Shaping a minibinder for a Rhizobium NUDIX protein

The target, a putative NUDIX family NTP pyrophosphohydrolase from Rhizobium: MLSSAQRYASNVSAARDVPQAGAICYRRGDDGGLEVLLVGSRRNGRWGIPKGHIDPGETSEITAARESFEEAGVVGRVEVEIFGIFTYEKDSTPDRYHVSVHLAEVTRIAMDYPEKSTRKKAWFPLAAAPVEVSQPGLRELLRKFADGIGDSGTTDGPAFQLGRDFRV

The starting binder, 81 residues long: ETKMGKRIRTTLMYARVVRELEGVEALVPIKANLIRLLKGMSHQEIRRALPGDEEAARREEARADARIEPLVDRLFEEVRQ

The two are predicted to dock like this:
Amino acid sequence: MLSSAQRYASNVSAARDVPQAGAICYRRGDDGGLEVLLVGSRRNGRWGIPKGHIDPGETSEITAARESFEEAGVVGRVEVEIFGIFTYEKDSTPDRYHVSVHLAEVTRIAMDYPEKSTRKKAWFPLAAAPVEVSQPGLRELLRKFADGIGDSGTTDGPAFQLGRDFRV
Amino acid sequence: ETKMGKRIRTTLMYARVVRELEGVEALVPIKANLIRLLKGMSHQEIRRALPGDEEAARREEARADARIEPLVDRLFEEVRQ
Repeated sequence: MLSSAQRYASNVSAARDVPQAGAICYRRGDDGGLEVLLVGSRRNGRWGIPKGHIDPGETSEITAARESFEEAGVVGRVEVEIFGIFTYEKDSTPDRYHVSVHLAEVTRIAMDYPEKSTRKKAWFPLAAAPVEVSQPGLRELLRKFADGIGDSGTTDGPAFQLGRDFRV
Repeated sequence: ETKMGKRIRTTLMYARVVRELEGVEALVPIKANLIRLLKGMSHQEIRRALPGDEEAARREEARADARIEPLVDRLFEEVRQ
């Protein structure tokens, strides 16, 4: 483990801002309440949302859709508008990650997808999801989403995110 | 495993589910986006390898584009089946 002085020196000399995107993937449960799909970190299994690096030429909502499929098998309607942003850091690097978060209404979970064997996933009631995730900024975004849904309405979004987003 | 190879594989997995849910017409924008993305990734690599040589870079970009489009066309014909 690096000492405090070594971590400080590393951060000053090599820190980078890394743009990422991810999705709060939600569905309406049988009781009418919203549920969100969380995935476990591959490293330590801590709960979070599907997310990853924004590739050259990708917009953040396309990245969010792609990562949701890759990590959790999610197919659905991803809103173009950024819902919110959170930041996080990893112990293994001085990089700072900035995650643009999109809402995504899930229409299907694919039976086969790239990270099926390496990541756990589970549905949580939206009201419970903030206490389950490990990143403080993500807790705040989940609380923000829960507060905005207080009258049991759904978040409006494009009908077919991929069809709309890819037509341009 | 290459970044482009991973993107192709995962896009095709996704496209098969979308075809099942929405039909073959929903594949049109997915295919177009994959082509755009692969071209962008390829062009970035070419420019990195040929800094300052605009004409050579344009030639290599055109060659890459000419390979990418029929490759993706063939891959999506398989998804349509």

The site combined charged target residues (D55, E58, R66, E70, R108) with nonpolar surface around F69, V75 and P114. The binder's first helix lay across it, and its second reached the target loop at G57. Every structure and outcome described here was computed rather than measured.

The first variant changed N to K at position 33, and its affinity probably rose above that of the starting binder. On the second helix, N33 had only grazed the target's I62, whereas the longer lysine reached V168. The pose shifted, bringing binder Y14 against V168 and binder K6 into a salt bridge with target E115, though binder R36 lost its hydrogen bond to G57. This became the working design.

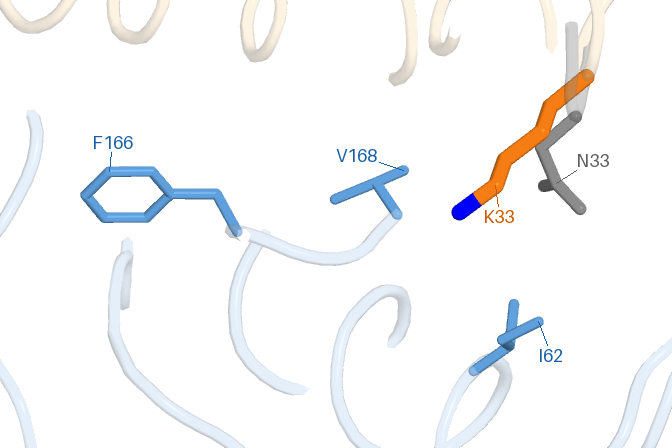
N to K at position 33, with the old side chain in gray, the new one in orange, and target residues I62, F166 and V168 in blue. Here and below, any dashes link polar atoms that lie close in one sampled model; only those that persist from model to model count as bonds in the text.

With M to W at position 13, the variant was predicted to bind far worse. The first-helix methionine had nestled among the target's F69, D112, Y113 and P114, and with tryptophan the binder could not be placed reliably. A rigid double ring may not fit where a flexible chain did.

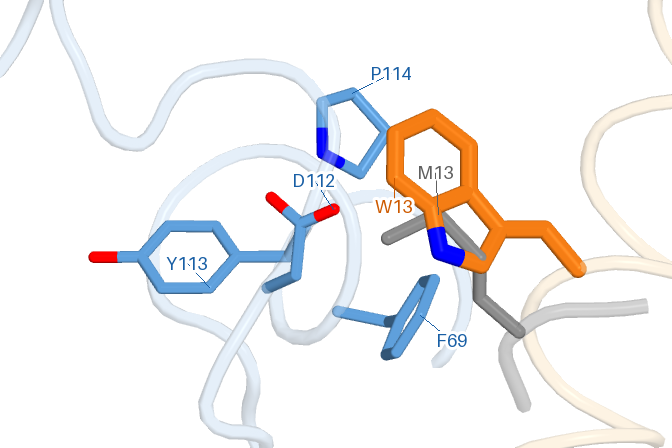
M to W at position 13, with target F69, D112, Y113 and P114.

E to R at position 22 was a probable impairment, and a large one. E22, on the first helix, had rested against F166 in the target's tail. Arginine left no dependable model of the complex, so the contacts could not show why.

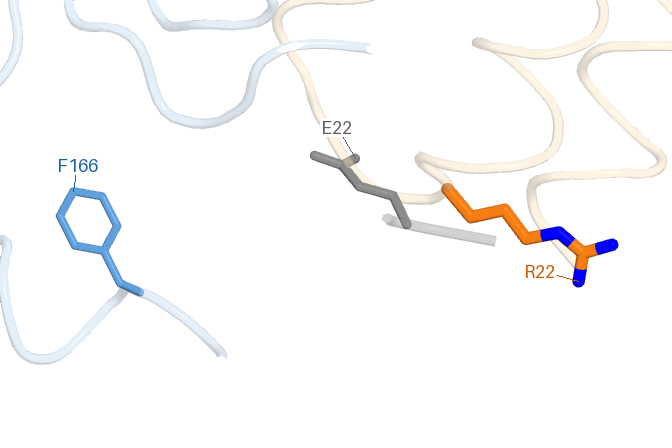
E to R at position 22, beside target F166.

After L to N at position 37, predicted affinity was neither gained nor lost. Neither side chain kept a steady hold on the target from this second-helix position, and the working design kept its leucine.

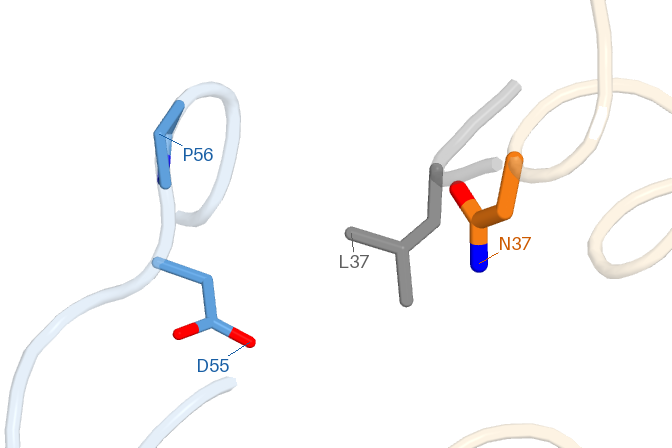
L to N at position 37, near target D55 and P56.

The next variant combined M to V at position 13, E to W at position 20 and E to L at position 22. Its affinity probably sank far below the working design's. The original residues had supplied the packing around target F69, a salt bridge to R108 and the contact with F166. No trustworthy pose emerged, and the blame could not be divided.

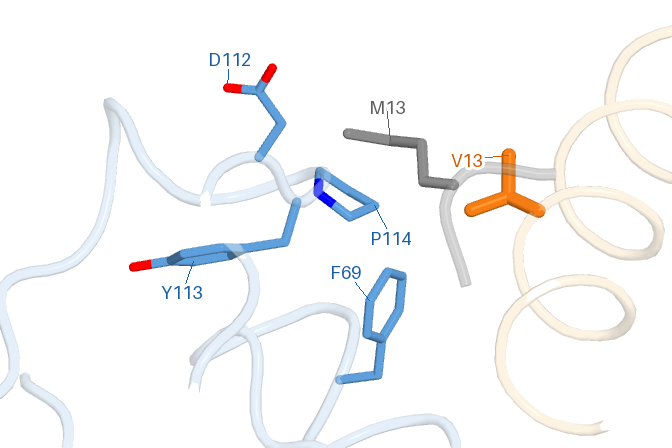
M to V at position 13, with target F69, D112, Y113 and P114.

A variant with V to E at position 17, E to R at position 22 and L to V at position 50 was expected to bind worse. E17 kept valine's contact with target V75, reached A110, and formed a salt bridge and backbone hydrogen bond with R108. But R22 traded F166 for a faint touch on G76 and T107, and the shifted pose broke salt bridges from binder K6 to E70 and E115 and from binder E20 to R108. Loop position 50 had no steady contact either way.

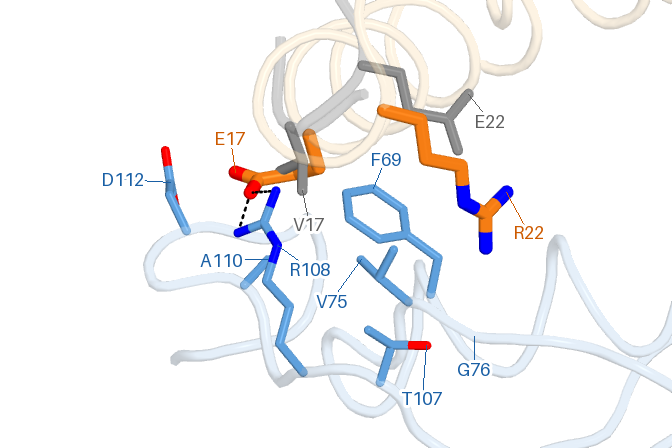
V to E at position 17 and E to R at position 22, with target residues including V75, G76, T107 and R108.

For E to M at position 22, the prediction was a large impairment. Methionine lay against the target's R167 and V168 instead of F166. Binder K33 gained a salt bridge to D165, but K6 lost its pairing with E70 and E115, and Y14 left V168. Since arginine had also fared badly, glutamate may have helped keep the target's tail favorably arranged.

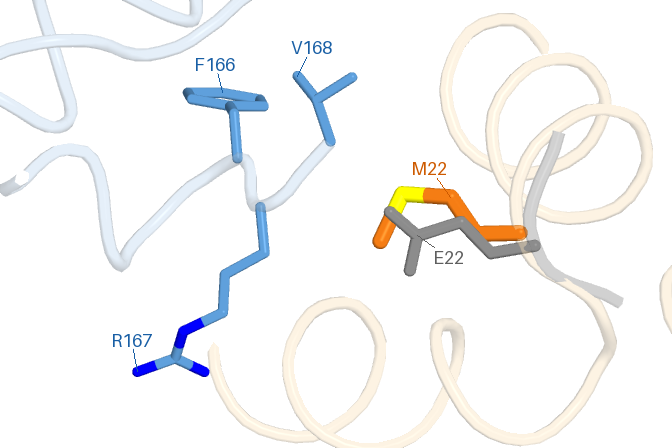
E to M at position 22, with target F166, R167 and V168.

As a result of R to K at position 9, modelled affinity was lost. This first-helix arginine had only brushed target P114. Lysine kept the charge but made no lasting contact, and binder V17 came away from V75. Such small differences did not fully explain the drop.

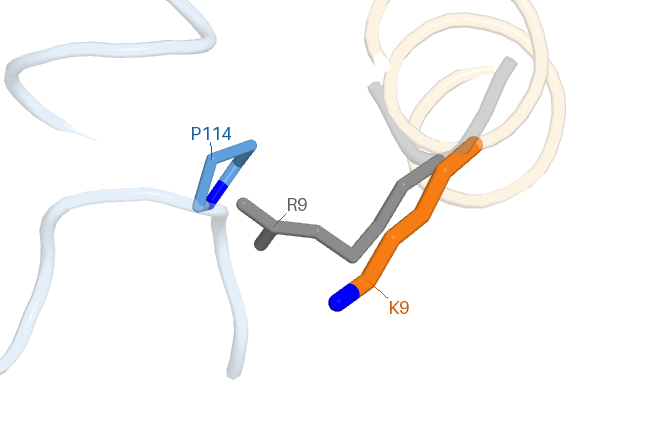
R to K at position 9, near target P114.

With R to I at position 7 and L to A at position 21, affinity probably fell far below the working design's. On the first helix, R7 had formed salt bridges with the target's D55 and E70 while lying along R66, and L21 had leaned on R108. The variant had no convincing docked structure, perhaps because it gave up both charge pairing and nonpolar bulk.

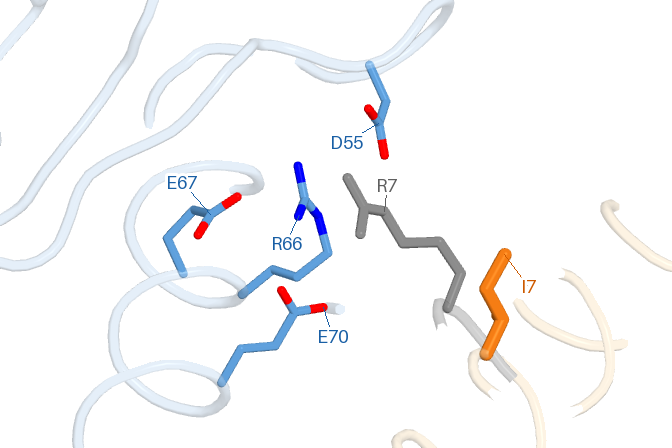
R to I at position 7, with target D55, R66, E67 and E70.

The variant carrying V to E at position 17 and K to R at position 33 was predicted to bind better. Where valine had met only target V75, glutamate also touched F69 and A110 and paired its charge with R108. R33 settled against I62 instead of V168, and binder L37 gained contact with D55 and E58. Neither change was tested alone, and both entered the working design.

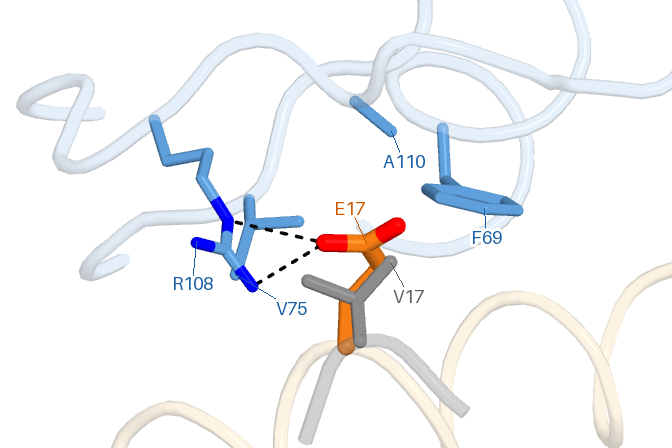
V to E at position 17, with target F69, V75, R108 and A110.

R to K at position 7, L to M at position 21 and L to M at position 37 together made a probable large impairment. K7 kept the salt bridge to target D55 but lost E70 and R66. M21 moved from R108 to V75 and T107, and M37 let go of D55 and E58. The pose shifted, also separating binder K3 from D55 and M13 from P114. Lysine may be a poor substitute for arginine's broad charged group, though it was not isolated.

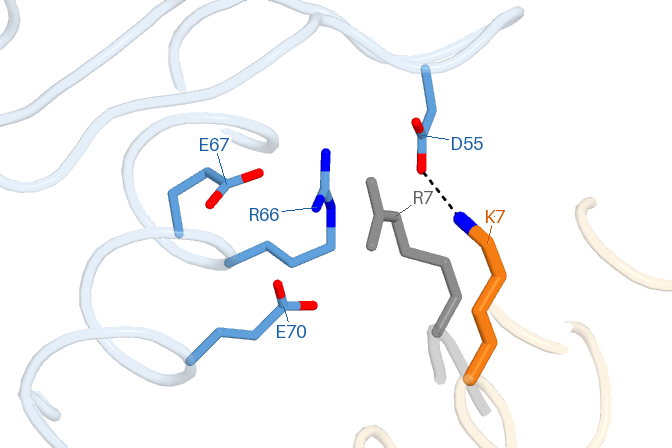
R to K at position 7, with target D55, R66, E67 and E70.

With R to D at position 33, L to N at position 37 and G to A at position 40, a great deal of predicted affinity was gained. D33 stayed against the target's I62. N37 kept the E58 contact and hydrogen-bonded to the backbone of P56, while alanine's methyl group rested on the proline that glycine had scarcely reached. Binder L21 gained V75, although K6 lost E70 and E17 lost F69. Asparagine alone had made little difference earlier, so any benefit from it likely depended on its new surroundings. All three changes were carried forward.

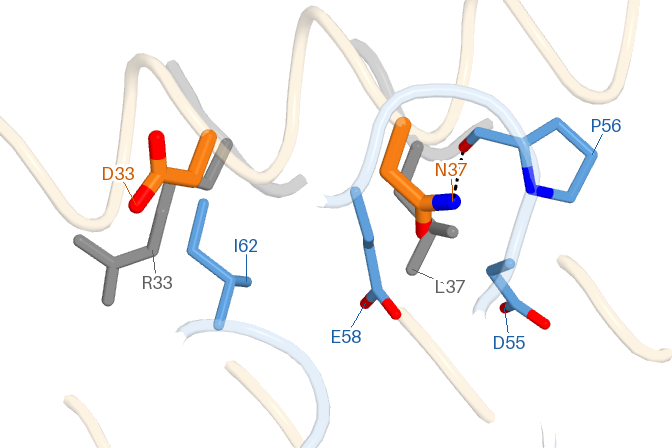
L to N at position 37 and R to D at position 33, with target D55, P56, E58 and I62.

Next came Y to R at position 14, E to K at position 17 and Q to N at position 44, and affinity probably stayed level. R14 kept tyrosine's contact with target F69 but exchanged V75 for a backbone hydrogen bond to V168. K17 still met V75 and A110, and position 44 still skimmed P56. The salt bridges from positions 17 and 20 to R108 disappeared, perhaps offset by new bonds from binder D33 to R167 and T10 to E70. The working design was unchanged.

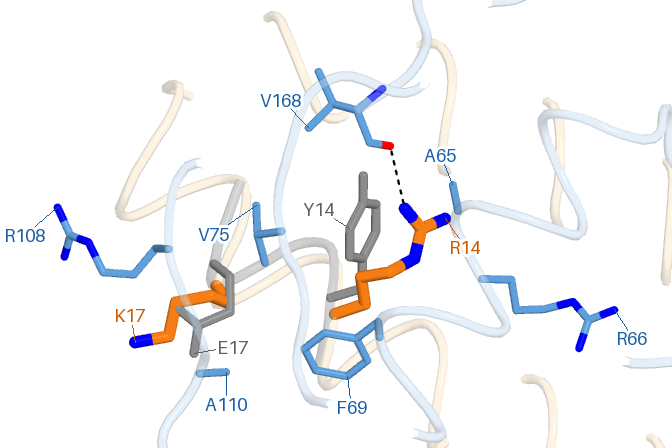
Y to R at position 14 and E to K at position 17, with target residues including F69, V75, R108 and V168.

With E to N at position 17 and V to N at position 18, the binder was expected to bind far worse. N17 retained target A110 but lost V75 and R108, while position 18 remained at the fringe of V75. The pose moved, separating binder E20 from R108, L21 from V75 and D33 from I62. Because the lysine variant had coped without the negative charge, the shorter reach at 17 may have mattered more.

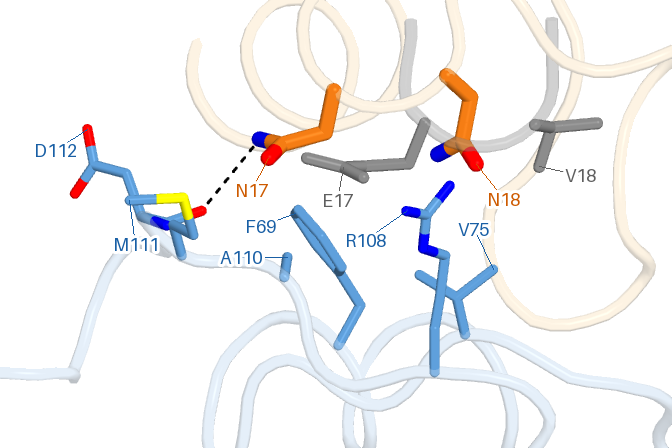
E to N at position 17 and V to N at position 18, with target residues including V75, R108 and A110.

R to E at position 7 amounted to a probable large impairment. Arginine had been bridging the target's D55 and E58, despite the like charge of adjacent R66. Glutamate held no steady contact, presumably repelled by those acids. Binder K3 also lost D55, Y14 lost V75 and D33 lost I62.

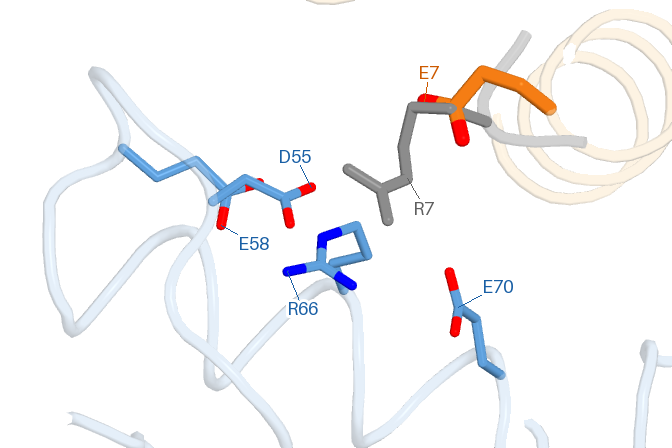
R to E at position 7, with target D55, E58, R66 and E70.

Changing T to S at position 10 neither raised nor lowered predicted affinity appreciably. This first-helix threonine had touched target F69, E70 and P114. Serine, a methyl group smaller, kept only E70 but hydrogen-bonded to it, apparently an even trade. Threonine stayed.

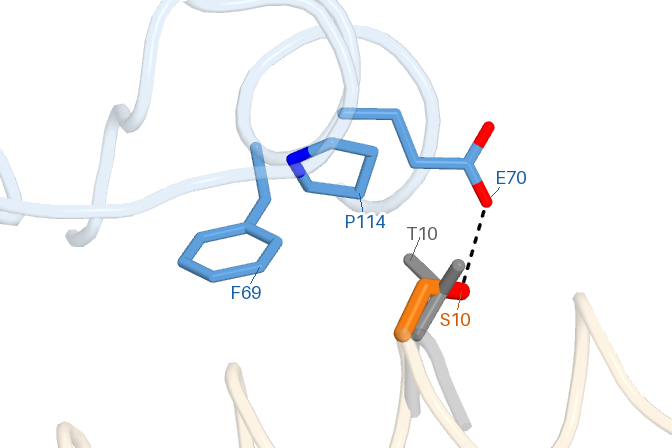
T to S at position 10, with target F69, E70 and P114.

With R to L at position 7, E to D at position 17 and Q to I at position 44, affinity probably sank far below the working design's. L7 lost the salt bridges to target D55 and E58 and hardly reached R66. D17 kept R108 and A110 but lost V75, while I44 made firmer contact with P56. In the shifted pose, binder E20, L21 and D33 lost R108, V75 and I62, respectively. Losing R7 and shortening residue 17 were both plausible causes.

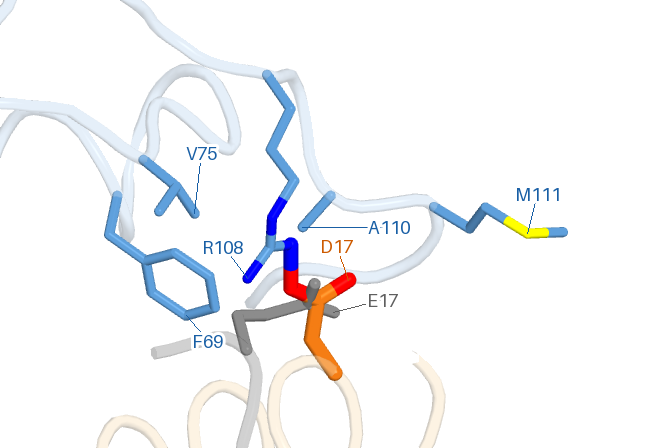
E to D at position 17, with target residues including V75, R108 and A110.

The best design overall carried E17, D33, N37 and A40. It had a confidently modelled interface and was predicted to bind far better than the start.

Its sequence: ETKMGKRIRTTLMYAREVRELEGVEALVPIKADLIRNLKAMSHQEIRRALPGDEEAARREEARADARIEPLVDRLFEEVRQ

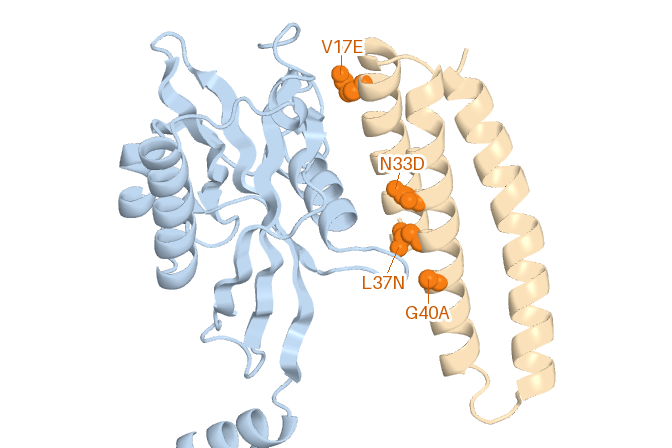
The final complex, with the target in pale blue, the binder in pale orange, and side chains that differ from the start as orange spheres.

Against this target, the predictions favor arginine at binder position 7, facing D55 and E58, and flexible methionine at 13, among F69, D112, Y113 and P114. Position 10 accepts a small hydroxyl side chain near E70. Tyrosine at 14 and leucine at 21 cover V75, though a variant with arginine at 14 held level. Position 17 appears to want a side chain that reaches V75, with glutamate also joining binder E20 in pairing with R108. On the second helix, the favored combination is D33 against I62, with N37 and A40 meeting P56.

The predictions argue against replacing binder R7 or M13, putting asparagine or aspartate at 17, or swapping R9 for lysine, although some of these changes were seen only alongside others. They also favor keeping E22, which was absent from the final contacts even though every variant that replaced it was predicted to bind worse.